Side-chain swaps in a minibinder against a Rhizophagus MIR domain-containing protein

The target was a MIR domain-containing protein from Rhizophagus, or possibly one domain of it.

Target sequence: MLLQVYDGNIHPDEWLRQFNAYCFLKKITDGNVKLAKMMIDSTIHVPKDVTSLTELVSALKAEVSFTVFKNTNKRKLQVLKYKSENIGGDTSKFIETFRKLCRDAEIDDLREQKEYFVETLPYVLKKKFLDKIDDIKSLSDIFLRFNNLLIEPTFNIFIKNGSIVALRHVSTGRYLSTIENLRYETGSRSQMVFLGDTEPHNTSLWKIKFDKDYATIDTFMTLQQRFDKFLGLRYIYNNTYKRRENYYKSPSQNTEVSCNVIKENDNDNKWRFDTNDLNYQGCLKSNDIITLSIKNEIVKDRYEFLRGHDFQVIIGKEVYEEVVCHNKGIGVNDNWCIELIEEP

Starting binder sequence: RTREENREIRRALNAAAQWEKPRLIILIKNLKPHIAKMAAKIAAGKASEPDKINYQGMLESLTSLQKRLVHTNKVLARLAREDAEDKARSG

This is the structural model for those sequences.
């Protein structure tokens, strides 16, 4: 067992616990305060009049390195996010990390612990965790409640025809969004779709519809915004030859995606979903990771895949992250987490 | 369309089909044990109503994946024939 030097990168109480264990194992029964003082990094100020381990720990907690340590761990707690297991997260490690950050930041108040924990959760889990939050009486109860949410059948609620959903772009955490009267300055000049905020808003809610009660792999569906506007692609229509030409191009020279009223013969709004989850089972559920595509009507056997990517569209003085379709192979930017917001 | 444009389209379609085929095979392989496990749970009388709904979804997904695999194989065979025909005319 090695005795660790206190250098401000461990909580003083935890360091003292390790120090006492060392002294017990080495049968050090006198001179332990002197030894403890010798095991403090020479750059850390300790008053010379410290004569007990209790006084030493109090001095360490008063020293600026501990203030920095607590604030650093508090900042880590503020940015901590739960990554669900379907996108590669480790729930056990997440719980361990949250527990240790609370200890090291000295966040001992249950109300504060609840507030920090809620902010780590994706929207659907956050909403469910807040229900009956007052029944939670300890940090251990926080973790028990959380684990029970993850394993309950109602957490993975099937998405029924007519549900309200949000589409979270997995790579960025931003939601597929559209704003009434915000239009492309190029292409079809239709209502623009884009990667919005990291939380869903009215501008990122979609009614999903399909011709059966529950959707399965390859079920075709529509995604509807308010005022009967639908997510889709637009064709350039040749009135002289009565035929569809190409899709309109996006600013990045991919396939333009827009939100339109279905009154024109020249748009596609029937999406299919698919999955890269090799263990995917059954019906479409809240929190499934999916790809979304429209069949290309011009090129047989080709699909246009919905993608968010690092390309900025400037409208006036505002900057928006582009959403497109493409036909150039599926990548990480083609993954969307479908989140149930409201049942039909 | 020119011969070069047709070759480019065939290359893009072939790349997509070559990507999709092994993924479909793995999805089908992995789904079958889950179907069997759920069927046993239903037969034992231990399945919830959500379990039964999901079981029907699994069966539909398997059918869809199998149809897609057959189609993907047909597309690959077609593209291989067209490529061979194009090379014969280019010789």
């Amino acid at each position: 067992m090695l005795l660790q030097v206190y250098d401000g990168n461990i909580h003083p109480d935890e360091w003292l616990r390790q120090f006492n264990a060392y002294c017990f194992l080495k049968k050090i029964t006198d001179g332990n305060v002197k030894l403890a003082k010798m095991m403090i990094d020479s750059t850390i100020h300790v008053p010379k009049d410290v004569t007990s381990l209790t006084e030493l720990v109090s001095a360490l907690k008063a020293e600026v390195s501990f203030t920095v340590f607590k604030n650093t761990n508090k900042r880590k707690l503020q940015v901590l996010k739960y990554k669900s297991e379907n996108i590669g997260g480790d729930t056990s490690k997440f719980i361990e990390t949250f527990r240790k950050l609370c200890r090291d930041a000295e966040i001992d108040d249950l109300r504060e612990q609840k507030e920090y924990f809620v902010e780590t959760l994706p929207y659907v889990l956050k909403k469910k965790f807040l229900d009956k939050i007052d029944d939670i009486k300890s940090l251990s109860d926080i973790f028990l409640r959380f684990n029970n949410l993850l394993i309950e059948p109602t957490f993975n609620i099937f998405i029924k025809n007519g549900s309200i959903v949000a589409l979270r772009h997995v790579s960025t955490g931003r939601y597929l969004s559209t704003i009434e009267n915000l239009r492309y300055e190029t292409g079809s000049r239709s209502q623009m779709v884009f990667l919005g905020d990291t939380e869903p808003h009215n501008t990122s809610l979609w009614k999903i519809k399909f011709d059966k009660d529950y959707a399965t792999i390859d079920t075709f569906m529509t995604l509807q915004q308010r005022f009967d506007k639908f997510l889709g692609l637009r064709y350039i229509y040749n009135n002289t030859y009565k035929r569809r030409e190409n899709y309109y191009k996006s600013p990045s020279q991919n396939t333009e995606v827009s939100c339109n009223v279905i009154k024109e013969n020249d748009n596609d709004n029937k999406w299919r979903f698919d999955t890269n989850d090799l263990n995917y089972q059954g019906c479409l559920k809240s929190n499934d990771i999916i790809t979304l595509s429209i069949k290309n009507e011009i090129v047989k056997d080709r699909y246009e895949f919905l993608r968010g990517h690092d390309f900025q569209v400037i409208i006036g003085k505002e900057v928006y992250e582009e959403v497109v379709c493409h036909n150039k192979g599926i990548g990480v930017n083609d993954n969307w987490c479908i989140e149930l917001i409201e049942e039909p | 369309r020119t011969r070069e444009e047709n070759r480019e389209i065939r290359r893009a379609l072939n790349a997509a089909a070559q990507w999709e085929k092994p993924r479909l095979i793995i999805l089908i392989k992995n789904l079958k044990p889950h179907i069997a496990k759920m069927a046993a749970k239903i037969a034992a009388g231990k399945a919830s109503e959500p379990d039964k709904i999901n079981y029907q979804g699994m069966l539909e997904s398997l059918t869809s994946l199998q149809k897609r695999l057959v189609h993907t194989n047909k597309v690959l065979a077609r593209l291989a024939r067209e490529d061979a025909e194009d090379k014969a005319r280019s010789g």

Every structure and binding outcome described here was predicted by computation rather than measured.

The first design made the swap Arg23→Leu in the binder's first helix, and it was computed to be strongly unfavorable. Arginine had formed a salt bridge with the target's Asp274 and a hydrogen bond to the backbone of its Thr275. Leucine can do neither, which may be why the binder could no longer be placed reliably. The starting design remained the baseline, the best so far.

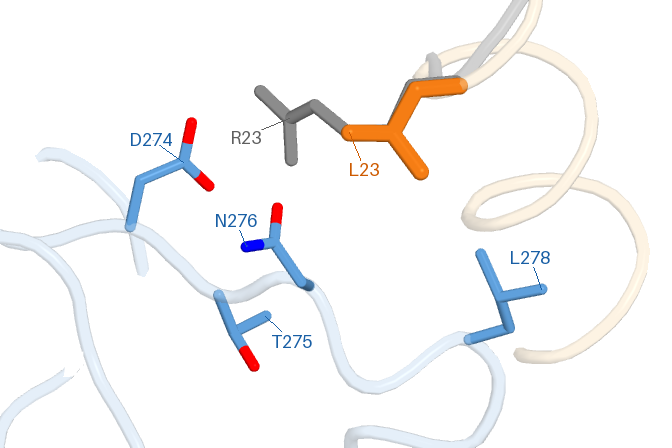
Arg23→Leu is laid onto the earlier pose, with the old side chain gray, the new one orange, and target residues Asp274, Thr275, Asn276 and Leu278 blue. Each close-up shows one of several predicted models, with close polar atoms joined by dashes; the text goes by what most predictions agree on, which may be fewer bonds.

Gly57→Ser, in the second helix, was computed to be highly unfavorable and was dropped. Glycine had just grazed the target's Thr216, Gly282 and Cys283, and with serine no dependable binding arrangement emerged. Perhaps this close approach suited a polar hydroxyl poorly, although that is only an inference.

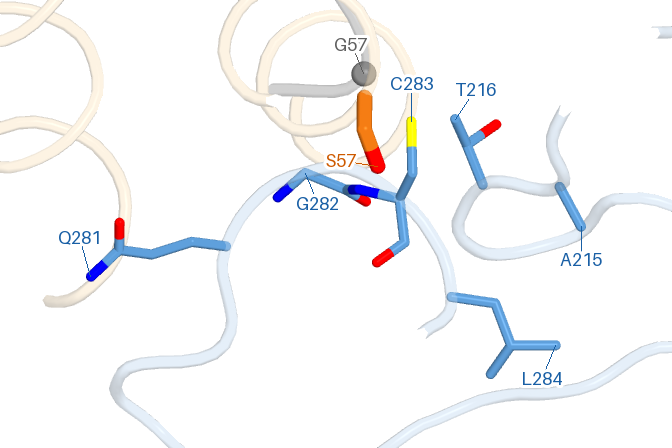
Gly57→Ser is overlaid on the earlier pose near the target's Thr216, Gly282 and Cys283.

Near the far end of the second helix, Ala84→Glu was computed to be favorable, and this design became the baseline. Neither side chain made lasting contact with the target, so the contacts did not explain the gain.

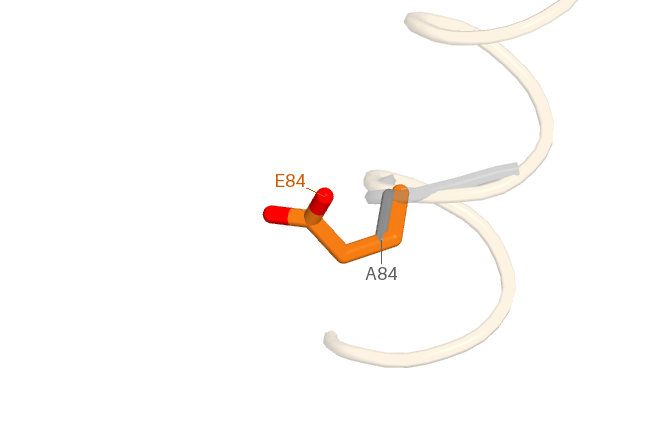
Ala84→Glu is shown with no target residue near enough to draw.

The next design carried Ile9→Tyr in the first helix, a swap computed to be very unfavorable. Isoleucine had brushed the target's Val299 and Arg302. Tyrosine found no stable contact, and the binder shifted on the target, suggesting that the broad aromatic ring was hard to accommodate. Ile9 stayed.

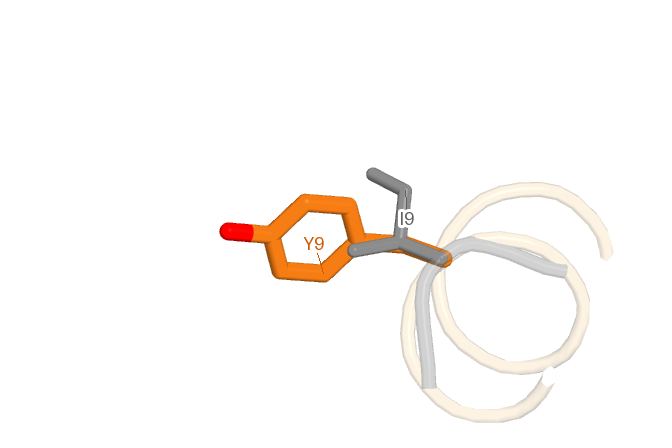
Ile9→Tyr is shown with the old binder laid onto the new pose and no target residue in drawing range.

Reversing a charge in the first helix with Glu20→Arg was computed to be unfavorable by a wide margin. Glutamate had lightly touched the target's Arg272, and the variant could not be positioned with any certainty. Although the glutamate also lay near the target's negative Asp274, a longer, positive side chain may have crowded or repelled Arg272. The baseline kept Glu20.

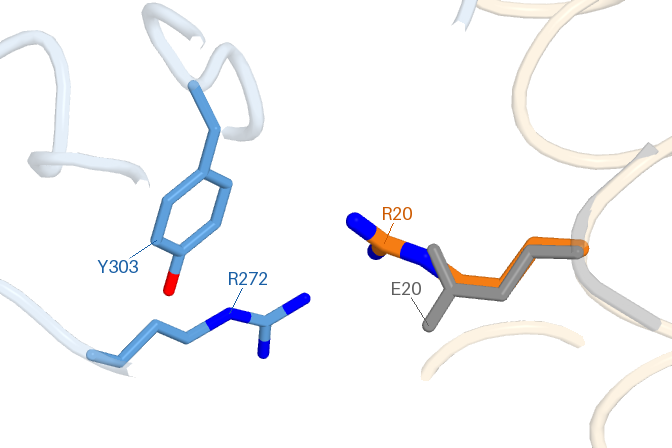
Glu20→Arg is superimposed on the earlier pose beside the target's Arg272 and Tyr303.

For Leu13→Phe, also in the first helix, the computed effect was strongly unfavorable. Leucine had rested against the target's Asp301 and Arg302, whereas phenylalanine yielded no trustworthy complex. Both side chains are hydrophobic, so the likelier problem was the size and flat shape of the ring. The swap was discarded.

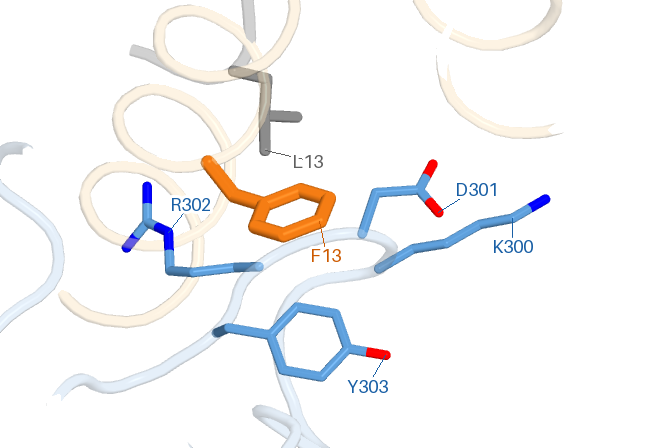
Leu13→Phe is laid onto the earlier pose alongside target residues Lys300 to Tyr303.

In the second helix, Asn54→Leu was computed to be highly unfavorable and was not kept. Asparagine had lain against the target's Phe158 while hydrogen bonding to the backbone of its Cys283. Leucine still met Phe158 and reached the target's Gln281, but could not make that bond. Elsewhere, the binder's Leu27 and Met58 lost their packing against the target's Leu278 and Gly282, respectively, and binder His34 lost its hydrogen bond to Gln281. The asparagine's amide may therefore have held a wider patch in register.

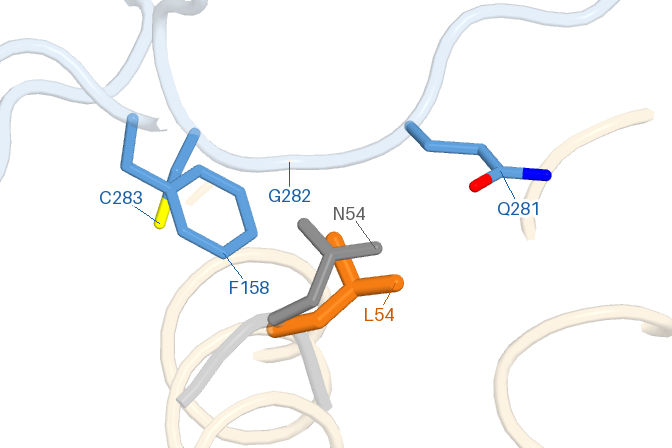
Asn54→Leu appears with the target's Phe158, Gln281, Gly282 and Cys283.

In the first helix, Leu27→Lys was computed to be favorable. Leucine had simply leaned on the target's Leu278. Lysine preserved that contact and added a salt bridge to the target's Asp274 and a hydrogen bond to the backbone of its Thr275. The binder's Arg23 gave up those same two interactions and settled against Leu278, while binder Met58 lost its packing with target Gly282. Lysine probably suited the site because it offers a hydrocarbon stem for packing and a charged tip for the polar groups beyond. The baseline now carried both Lys27 and Glu84.

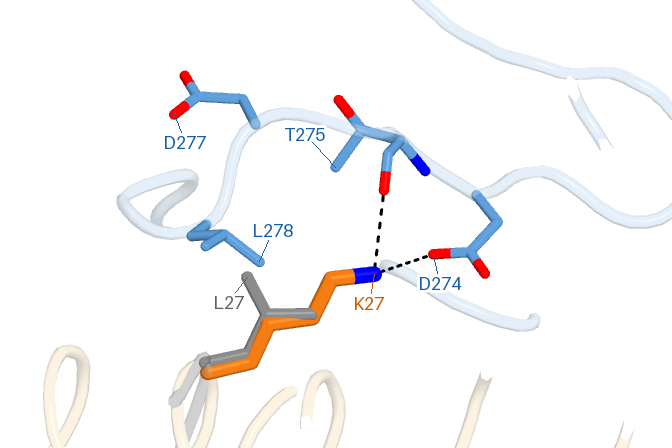
Leu27→Lys appears with the target's Asp274, Thr275, Asp277 and Leu278.

Arg1→Phe, in the loop that begins the binder, was computed to be neutral. Arginine had skimmed the target's Ile298 and Val299. Phenylalanine packed against Val299, as the binder's Ile9 now did too, but the added hydrophobic contact brought no clear predicted benefit, perhaps because a chain end is mobile. The baseline was unchanged.

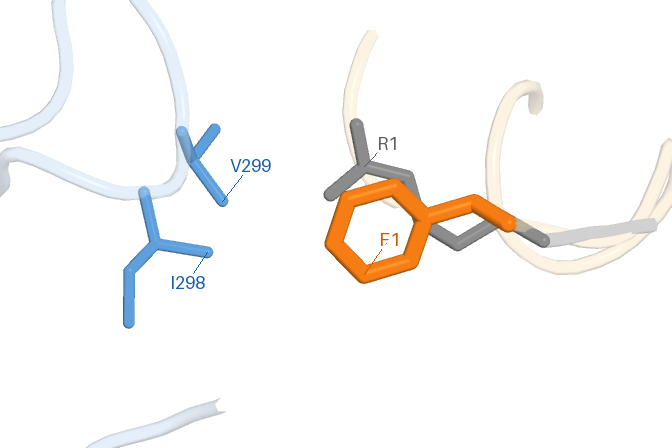
Arg1→Phe is shown beside the target's Ile298 and Val299.

With His71→Arg in the second helix, the computed outcome was essentially level with the baseline. A hydrogen bond to the target's Asp301 became a salt bridge, and binder Ile9 gained packing against target Val299. However, the new positive charge also sat near the target's Lys300, so attraction and repulsion may have cancelled. His71 was retained.

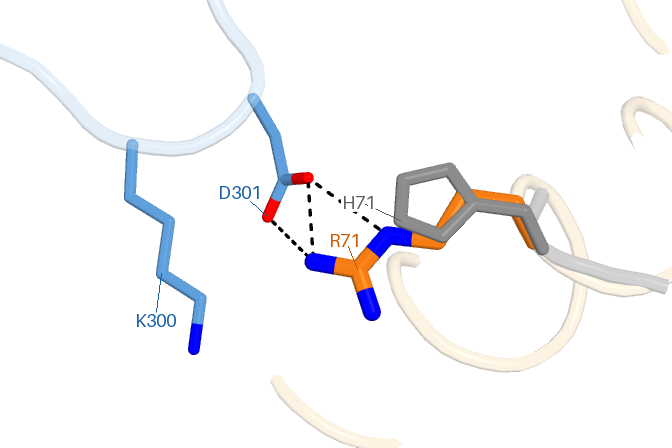
His71→Arg is shown beside the target's Lys300 and Asp301.

Gly57→Ala, in the second helix, was computed to make little difference and was not carried forward. Where glycine had made only glancing contact, the methyl group nestled against the target's Gly282 and Cys283. The binder's Pro50 and Arg68 also gained packing with the target's Phe158 and Asp218, respectively. There seemed to be room for a methyl, so serine's trouble may have been its extra hydroxyl, though the two swaps were made on different baselines.

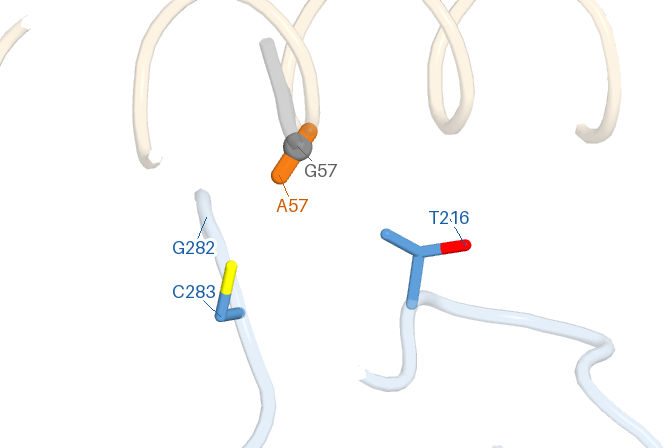
Gly57→Ala is drawn with the target's Thr216, Gly282 and Cys283.

One helical turn along, Ser61→Thr was computed to be neutral. Serine had made faint contact with the target's Thr216, Ile217 and Gly282, while threonine packed against Ile217. Its extra methyl apparently fitted beside that hydrophobic side chain without adding much, and the baseline kept serine.

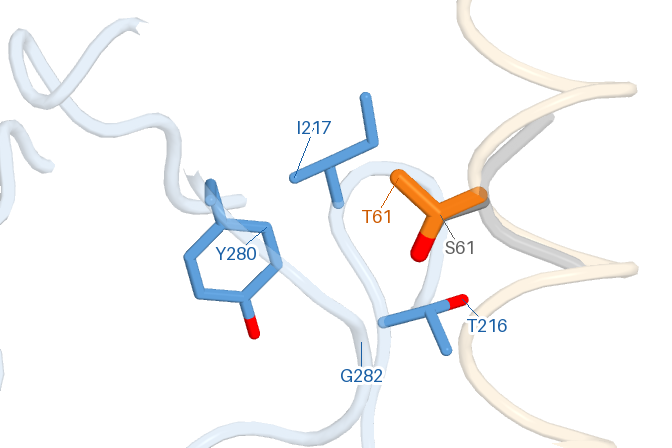
Ser61→Thr is drawn with the target's Thr216, Ile217, Tyr280 and Gly282.

The computed effect of Ile26→Glu, in the first helix, was negligible. Both side chains lay against the target's Leu278, which suggested that the carbon portion of glutamate was enough for this contact and that its charge was tolerated. Isoleucine stayed in place.

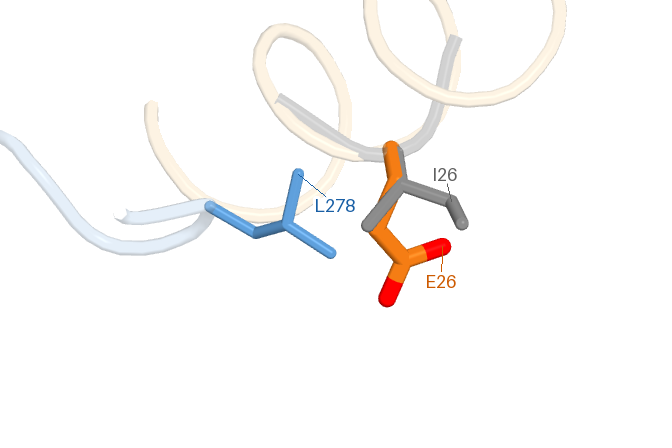
Ile26→Glu appears next to the target's Leu278.

Ile9→Lys, in the first helix, was computed to be neither favorable nor unfavorable and was set aside. Of isoleucine's light contacts with the target's Val299 and Arg302, lysine kept only the second, and binder Asn54 gained a hydrogen bond to target Gln281. Compared with tyrosine on an earlier baseline, this hinted that the position could accept a flexible chain more easily than a bulky ring.

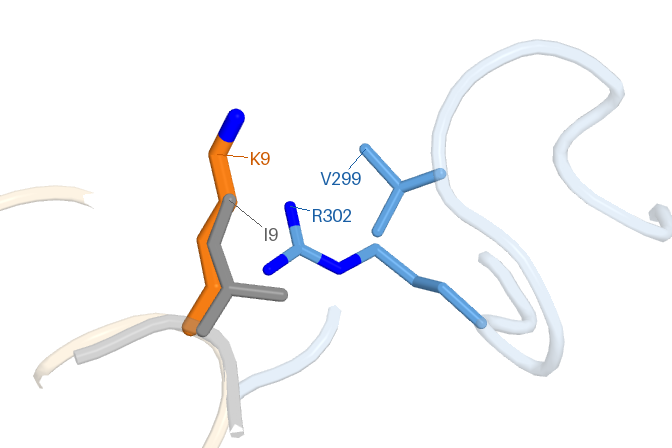
Ile9→Lys appears next to the target's Val299 and Arg302.

A design with Lys37→Glu, further along the first helix, was computed to be about even with the baseline. Neither residue engaged the target consistently, which probably explained why reversing the charge mattered so little. Binder Ile9 picked up packing against target Val299, but the baseline stood.

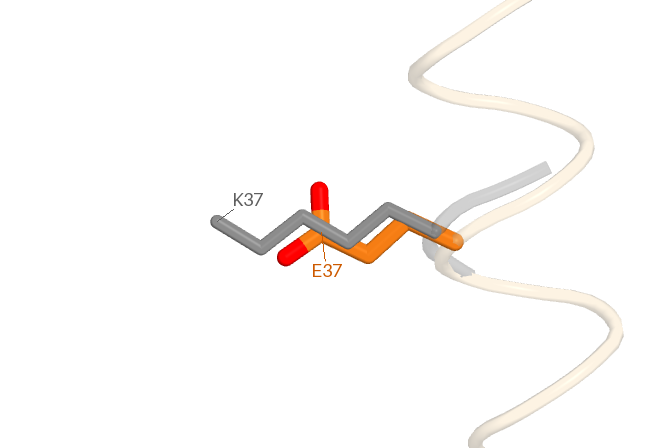
Lys37→Glu is shown without target residues, as none lies close enough.

Val75→Ser, in the second helix, was computed to be neutral. Valine had pressed against the target's Asp301, and serine hydrogen bonded to it instead. The two contacts seemed to be of similar worth, and valine was kept.

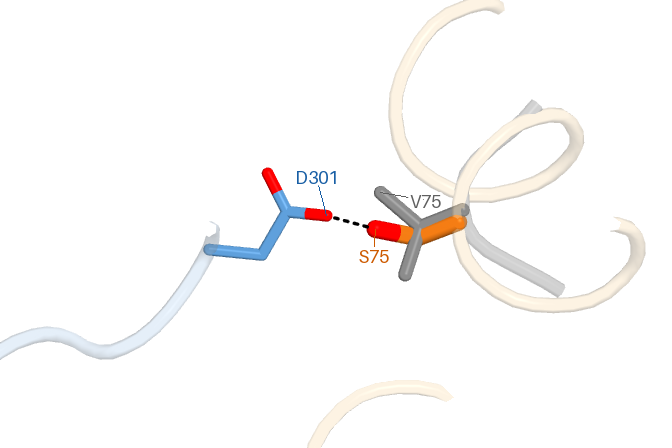
Val75→Ser is shown with the target's Asp301.

The best design overall thus combined Leu27→Lys and Ala84→Glu. It was computed to be far more favorable than the start, and its interface was predicted with confidence.

Final binder sequence: RTREENREIRRALNAAAQWEKPRLIIKIKNLKPHIAKMAAKIAAGKASEPDKINYQGMLESLTSLQKRLVHTNKVLARLAREDEEDKARSG

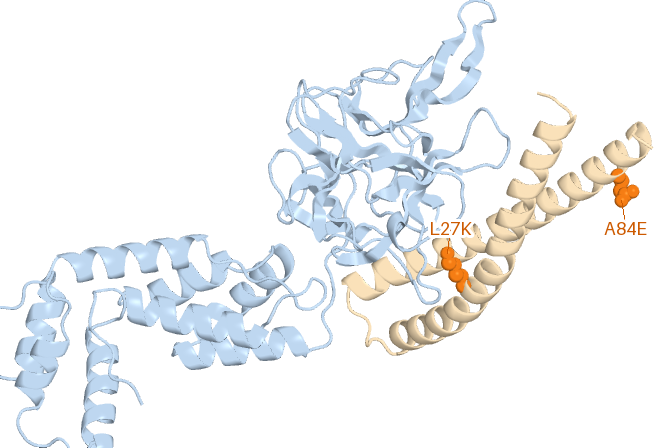
The whole final complex is shown with the target pale blue, the binder pale orange, and side chains that differ from the start as orange spheres.

So what did this target want from a binder? The predictions favored long, positive side chains facing the target's stretch from Asp274 to Leu278. Binder Lys27 combined a salt bridge, a backbone hydrogen bond and packing there, while binder Arg23 ended up against Leu278 and hydrogen bonded to the backbone of target Asn276. They also favored the binder's Asn54 amide at the backbone of target Cys283, its aliphatic Leu13 against target Arg302, its acidic Glu20 and, away from the interface, its Glu84. The binder's Glu60, Arg68 and Arg78 supplied further modelled salt bridges, though no swap tested them.

The predictions argued against leucine in place of the binder's hydrogen bonding residues at 23 and 54, the aromatic rings tried at 9 and 13, and arginine at 20. Binder position 57 was best left as glycine or alanine rather than serine. Its positions 1, 26, 37, 61, 71 and 75 tolerated the swaps tried, and extra packing alone was not enough to improve predicted binding.